# Side-chain edits in a minibinder against a DUF2958 domain-containing protein

The starting design was a helical minibinder of 74 residues, modelled against a surface of strands and loops on a DUF2958 domain-containing protein. All structures were predicted, and each effect was derived by comparing computed interfaces, with nothing measured.

Target sequence: MKIFTKEILDQLAANGAATRAAQNAGQREPDHVPVVKVFNPYGDATWLLTESDPAEPDRLYGLCDLGMGEPELGYVARSEMESVRVNIGGHGLPLERDLYWSTEEPLSVHTERARQARRIMS

Starting binder sequence: QTKQEIKNEYADEYNKAKADFRLARLGYEDAFEAEEEGTGDPETNKILKIINLIIMIITALIMFINELKIKALQ

Predicted starting complex, target first:
């Protein structure tokens, strides 16, 4: 399975460019709607990603929940996410994109809900 | 409950079934390899193959049903 499609990468980049433009203008950064949900199908790790860095496209930003009760906004490398292998019975299995998931809620709403619940509730 | 929230519930059921299908397929393959290598208990290996095949059929049906439900909302 492809975690990051061209459409997803383009949207992440567009969001990152909008954030950079707001920063350069001294304006409030946009509160983007998550573009993609990535998760460990065999555990509790979940990521809701909103943007990529225009200067470093491998660097993604969003809500990161490693399944340890500490969901946090932060950065993750796309190349590292694509390289993750979960050991299940001696087999290395990849992370997956939630194929049928979508949201209209901005990242800030997901973040606050996750902090209260101590996990991503999406 | 919004249309999107309902769709996400079906997506969750699809994802759970997909994960279970993959584990069952690996369990079948491991039991098959054990039989070919002559390792483990032969009767256990046979039972594991059968059980995992049944799980694969059931989980594939659950995936299919939830995909239909999702598409009906679009």
């Amino acid at each position: 399975m492809k975690i990051f499609t061209k459409e997803i990468l383009d949207q992440l980049a567009a969001n990152g460019a909008a954030t950079r433009a707001a920063q350069n203008a001294g304006q409030r950064e946009p509160d983007h709607v998550p573009v993609v949900k990535v998760f460990n199908p065999y555990g509790d790790a979940t990521w809701l990603l909103t943007e990529s860095d225009p200067a470093e496209p491998d660097r993604l930003y969003g809500l990161c929940d490693l399944g340890m009760g500490e969901p946090e906004l932060g950065y993750v490398a796309r190349s590292e996410m694509e390289s993750v292998r979960v050991n299940i019975g001696g087999h290395g299995l990849p992370l997956e994109r939630d194929l049928y998931w979508s949201t209209e809620e901005p990242l800030s709403v997901h973040t606050e809900r996750a902090r209260q619940a101590r996990r991503i509730m999406s | 409950q919004t249309k999107q929230e309902i769709k996400n519930e079906y997506a969750d059921e699809y994802n759970k079934a997909k994960a279970d299908f993959r584990l069952a397929r690996l369990g079948y393959e491991d039991a098959f390899e054990a039989e070919e290598e002559g390792t483990g208990d032969p009767e256990t290996n046979k039972i594991l193959k059968i059980i995992n095949l049944i799980i694969m059929i059931i989980t594939a049906l659950i995936m299919f049903i939830n995909e239909l439900k999702i598409k009906a909302l679009q």

The binder's first helix made most of the contacts. Its early turns followed the target loop from Glu96 to Glu104, its middle lay against target Phe39 and Tyr42, and its later turns reached the target strand residues Ile88, His91 and Leu93. The second helix met target Tyr100.

Each mutant was built on and compared with the best design so far, called the baseline. All edits were in the binder, and target residues are identified as such.

## Lys7 to Asp and Asn8 to Tyr

Predicted binding under Lys7 to Asp and Asn8 to Tyr was impaired. Early in the first helix, Asp7 lost the lysine's glancing contact with target Tyr100 and Ser102. Tyr8 still lay against target Trp101 and reached target Ser122, but traded a hydrogen bond to the target Ser102 backbone for one to target Thr103. Binder Gln4 also lost its bond to that serine. Poorer anchoring there may explain the result, though neither edit was isolated.

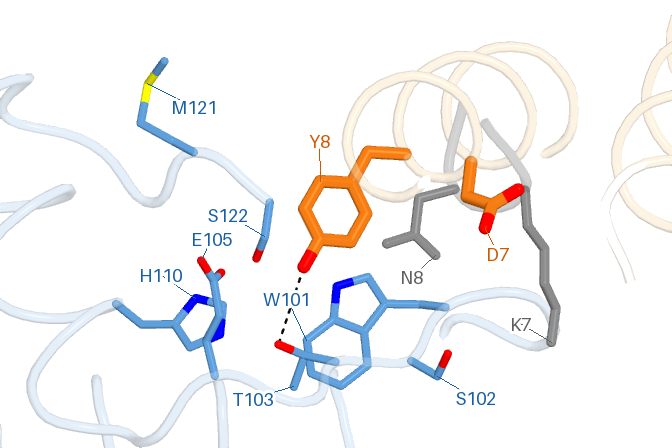
Asn8 to Tyr and Lys7 to Asp near target Trp101, Ser102, Thr103 and Ser122, with old side chains gray, new ones orange and target residues blue. These views use one predicted model apiece and draw its polar contacts as dashes; the text goes by what most predictions agree on, which may be fewer bonds.

## Leu26 to Asn

Introduced into the baseline, Leu26 to Asn produced a large loss in predicted binding. The leucine had rested against target His91 and Leu93, and the mutant could not be placed reliably. Asparagine is similar in size but polar, which suggests that this strand patch needed a nonpolar partner.

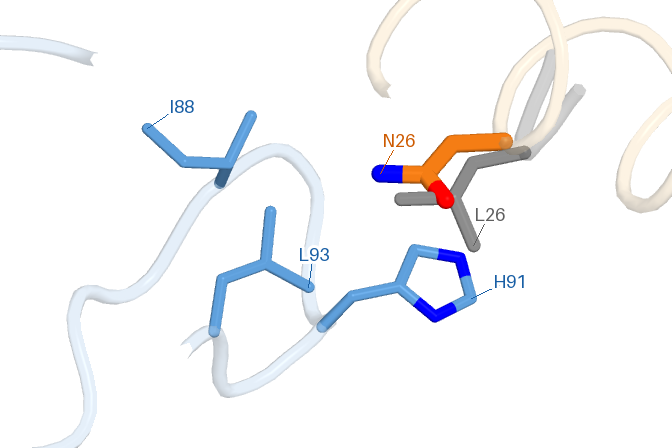
Leu26 to Asn, laid onto the baseline pose, with target Ile88, His91 and Leu93.

## Ile70 to Tyr

With Ile70 to Tyr, computed affinity was compromised. Both side chains leaned on target Tyr100 from the second helix, and the tyrosine added a hydrogen bond to its backbone. Binder Arg22 also gained contact with target Pro94. These apparent gains did not explain the decline.

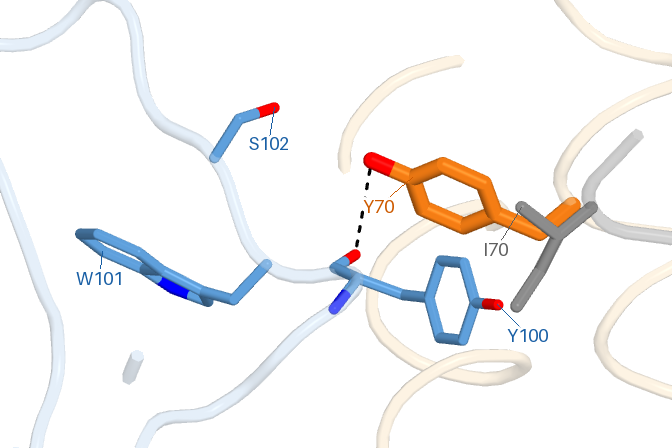
Ile70 to Tyr beside target Tyr100, Trp101 and Ser102.

## Glu67 to Asp

Modelled binding strength for the Glu67 to Asp mutant seemed lower than for the baseline. On the second helix, the glutamate had both hydrogen-bonded to target Tyr100 and lain against it. Aspartate, one methylene shorter, kept only the bond, so the longer side chain's packing probably mattered.

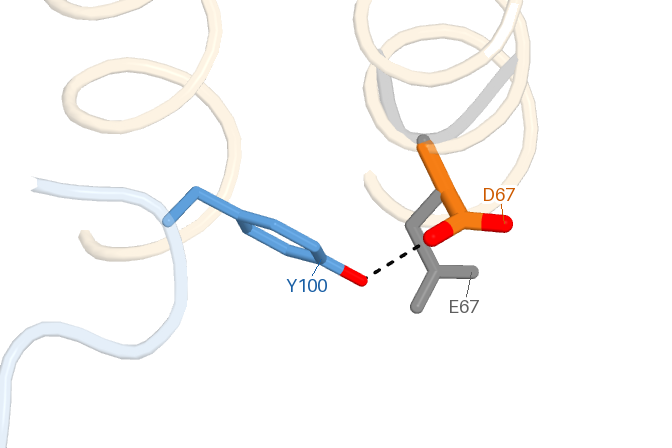
Glu67 to Asp beside target Tyr100.

## Ala19 to Tyr and Asp30 to Leu

The complex carrying Ala19 to Tyr and Asp30 to Leu was predicted to be far less tight than the baseline. Along the first helix, Ala19 had sat against target Tyr42 and Asp30 had hydrogen-bonded to target His91. No dependable arrangement emerged for the mutant. A large ring may have crowded the first site, and a leucine side chain cannot supply the bond at the second, so either edit could have been responsible.

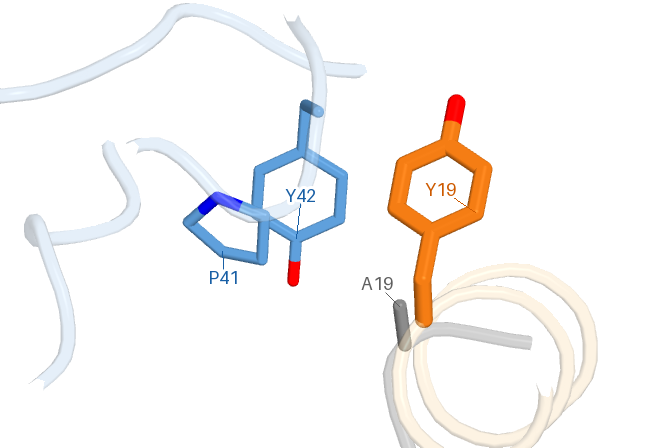
Ala19 to Tyr with target Pro41 and Tyr42.

## Tyr14 to Glu and Ala19 to Ile

With Tyr14 to Glu and Ala19 to Ile in place, the binder was predicted to underperform the baseline by a wide margin. The original residues had met target Tyr100 and Tyr42, respectively, whereas the mutant's placement was uncertain. Loss of an aromatic contact and branched bulk in an alanine's space were both plausible causes.

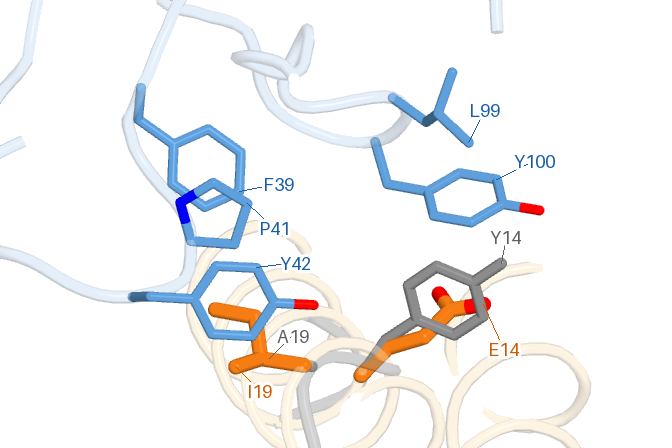
Ala19 to Ile and Tyr14 to Glu, laid onto the baseline pose, near target Phe39, Tyr42 and Tyr100.

## Asn15 to Glu

Under Asn15 to Glu, computed binding was severely impaired. Near the centre of the interface, the asparagine had touched target Phe39 and hydrogen-bonded to target Asp98. The mutant found no convincing pose. Glutamate replaces a hydrogen-bond donor with a negative charge, which probably repelled that aspartate.

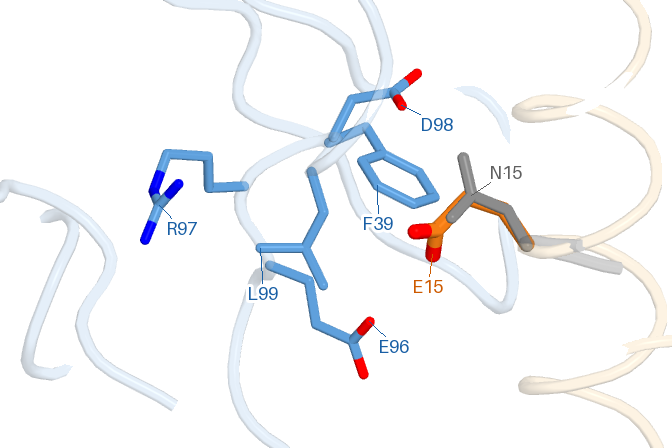
Asn15 to Glu, laid onto the baseline pose, near target Phe39, Glu96 and Asp98.

## Ala19 to Glu

Introduced alone, Ala19 to Glu produced a steep loss in predicted binding. The alanine's contact with target Tyr42 gave way to a complex too uncertain to interpret. All three mutants with a larger residue here fared much worse, consistent with limited room, although this was the only single edit and it also added charge.

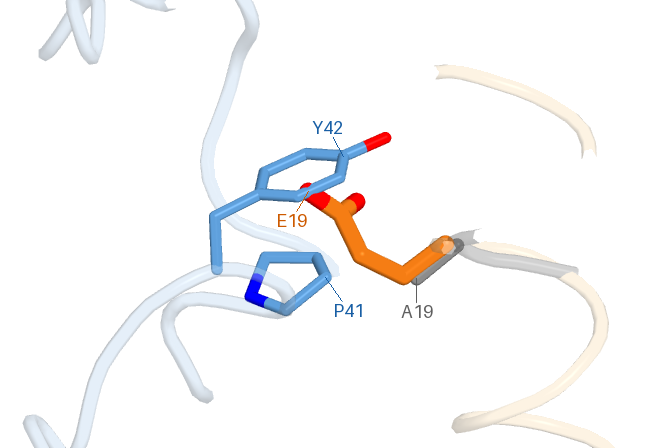
Ala19 to Glu, laid onto the baseline pose, with target Pro41 and Tyr42.

## Phe32 to Lys

Expected affinity for Phe32 to Lys was improved, and the mutant became the baseline. Neither side chain, late in the first helix, made lasting contact with the target, so the contacts offered no explanation. Lysine may simply have suited a position outside the interface better than a hydrophobic ring did.

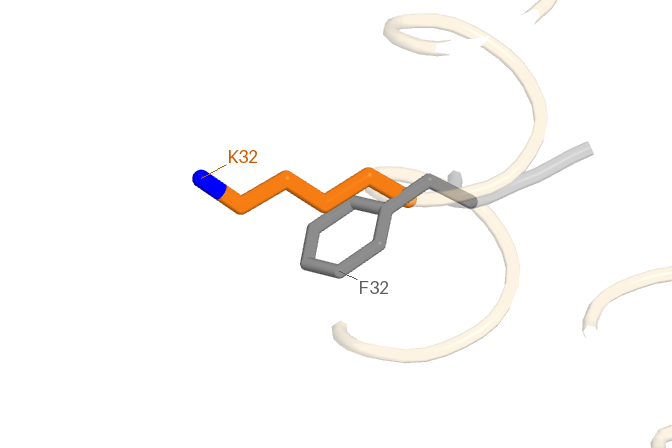
Phe32 to Lys, with no target residue close enough to be drawn.

## Asn8 to Tyr and Leu26 to Thr

Predicted binding strength with Asn8 to Tyr and Leu26 to Thr was far lower than for the new baseline. Tyr8 again touched target Trp101 and Ser122 but lacked the bond to the target Ser102 backbone. Thr26 kept target His91 and lost target Leu93. The binder shifted, Gln4 lost a hydrogen bond to target Ser102, and Leu23 parted from target Tyr42. Both ends of the interface seemed disturbed, with each edit's share unknown.

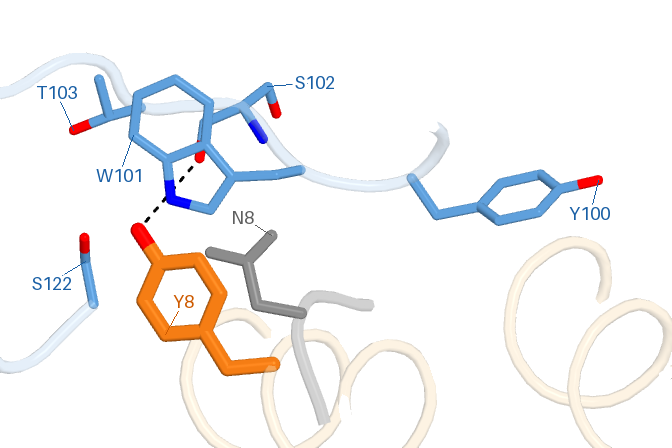
Asn8 to Tyr near target Trp101, Ser102 and Ser122.

## Leu26 to Asp

The Leu26 to Asp mutant was computed to bind much less tightly than the baseline. No trustworthy pose remained to show what replaced the leucine's contacts with target His91 and Leu93. As with asparagine, a short polar group, now charged, probably suited this patch poorly.

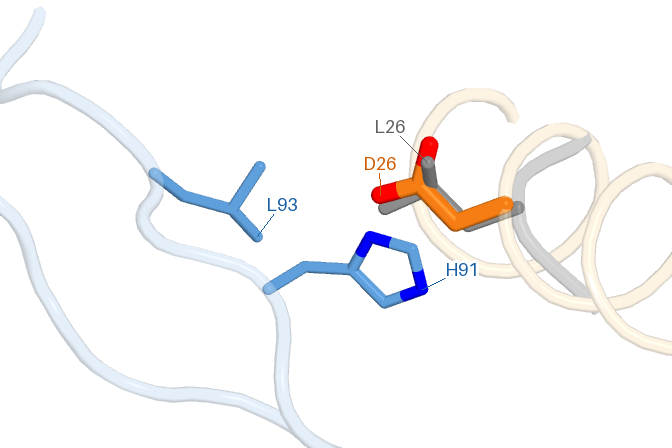
Leu26 to Asp with target His91 and Leu93.

## Thr39 to Glu

With Thr39 to Glu in place, the binder appeared to match the baseline in predicted binding. This loop position had no regular target partner before or after, consistent with its tolerance of a new charge. The edit was not kept.

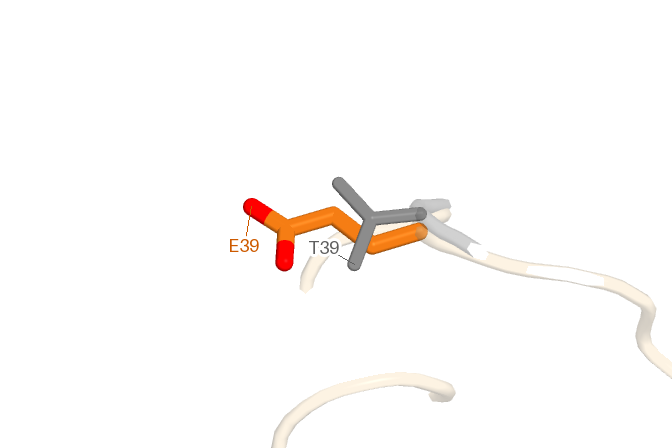
Thr39 to Glu, with no target residue near enough to show.

## Leu26 to Tyr

Modelled binding under Leu26 to Tyr was impaired. Tyrosine preserved the contacts with target His91 and Leu93, and binder Arg22 also reached the latter. The loss was smaller than with asparagine or aspartate, suggesting that the ring supplied useful nonpolar surface but fitted less well than leucine.

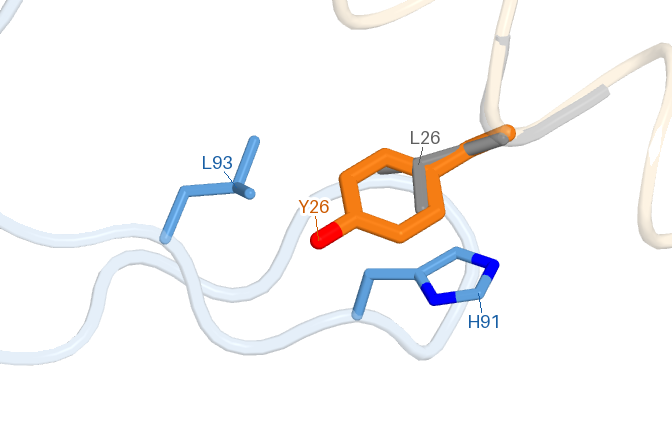
Leu26 to Tyr beside target His91 and Leu93.

## Gln4 to Ile

Introduced into the baseline, Gln4 to Ile produced a gain in predicted binding and was carried forward with Lys32. At the start of the first helix, glutamine had hydrogen-bonded to the side chain and backbone of target Ser102. Isoleucine instead lay against target Glu104, while binder Lys7 gained a bond to the target Tyr100 backbone. Hydrogen bonds at an interface edge compete with water, so the new contacts may have been worth more than the old.

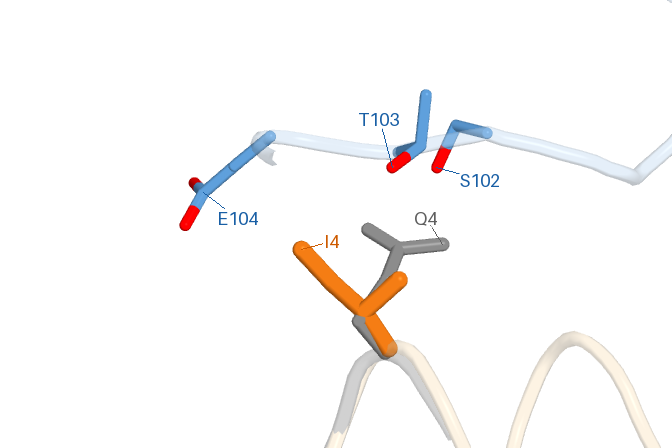
Gln4 to Ile beside target Ser102, Thr103 and Glu104.

## Glu33 to Lys

Computed affinity for Glu33 to Lys was essentially unaltered. Neither residue engaged the target steadily from this late turn of the first helix, which probably explained why reversing the charge mattered little. The baseline stayed as it was.

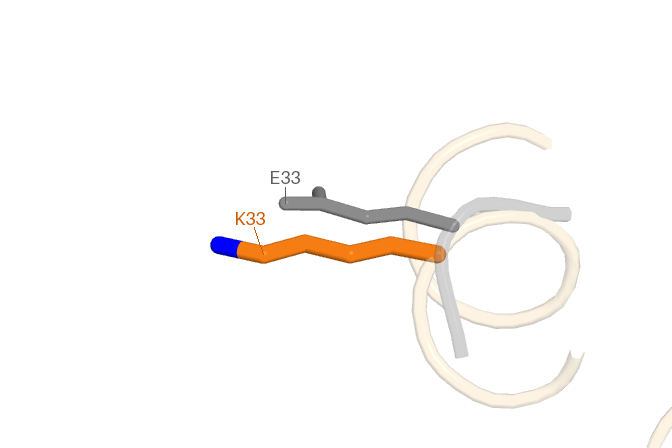
Glu33 to Lys, with no target residue within drawing range.

## Arg22 to Thr and Glu33 to Lys

Predicted binding strength with Arg22 to Thr and Glu33 to Lys was higher than for the baseline, and both edits were kept. Midway along the first helix, Arg22 had formed a salt bridge with target Glu96, whereas Thr22 only grazed target Tyr42 and Leu93. Lys33 still had no steady partner. Binder Tyr14 gained contact with target Leu99, and Ala19 lost a backbone hydrogen bond to target Tyr42.

Because Lys33 alone had been neutral, the gain probably came from Thr22 or from the pairing. The contacts did not clearly explain it, although binder Lys18 also bridged to target Glu96 and may have made the arginine dispensable.

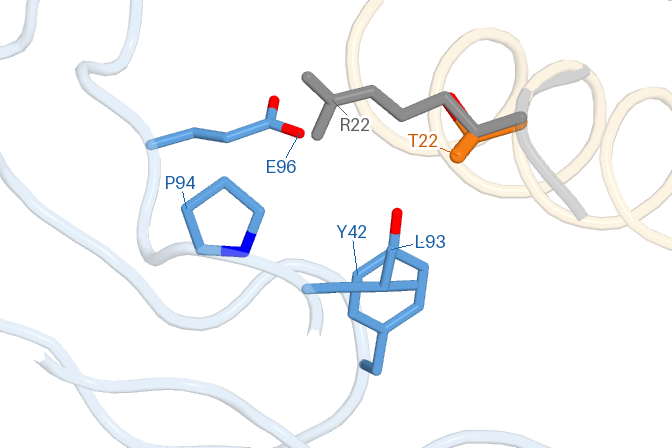
Arg22 to Thr with target Tyr42, Leu93, Pro94 and Glu96.

## The final design and the target's preferences

The best design combined Gln4 to Ile, Arg22 to Thr, Phe32 to Lys and Glu33 to Lys. Its predicted binding was far better than that of the start, and its interface was modelled with confidence.

Final binder sequence: QTKIEIKNEYADEYNKAKADFTLARLGYEDAKKAEEEGTGDPETNKILKIINLIIMIITALIMFINELKIKALQ

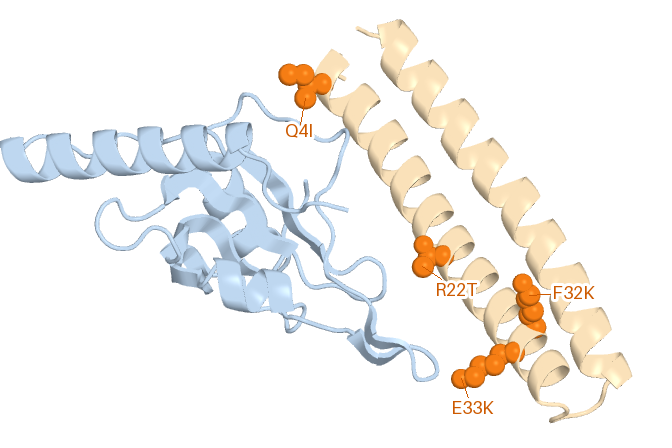
The final complex, with the target pale blue, the binder pale orange and the side chains that differ from the start as orange spheres.

The predictions favored a binder anchored by three positions on the first helix: an asparagine at 15 to bond with target Asp98, a small alanine at 19 against target Tyr42, and a leucine at 26 over target His91 and Leu93. On the second helix, they preferred Glu67 and Ile70 beside target Tyr100. Asn8, Tyr14 and Asp30 also seemed worth retaining, though they were changed only in double mutants, while Ala11, Lys18 and Leu23 made contacts that went untested.

The predictions further favored isoleucine at 4, threonine at 22 (tested with Lys33) and, outside the interface, lysine at 32. They disfavored an acid at 15, larger residues at 19, short polar or charged residues at 26, a shortened acid at 67, and tyrosine in place of the aliphatic side chain at 26 or 70.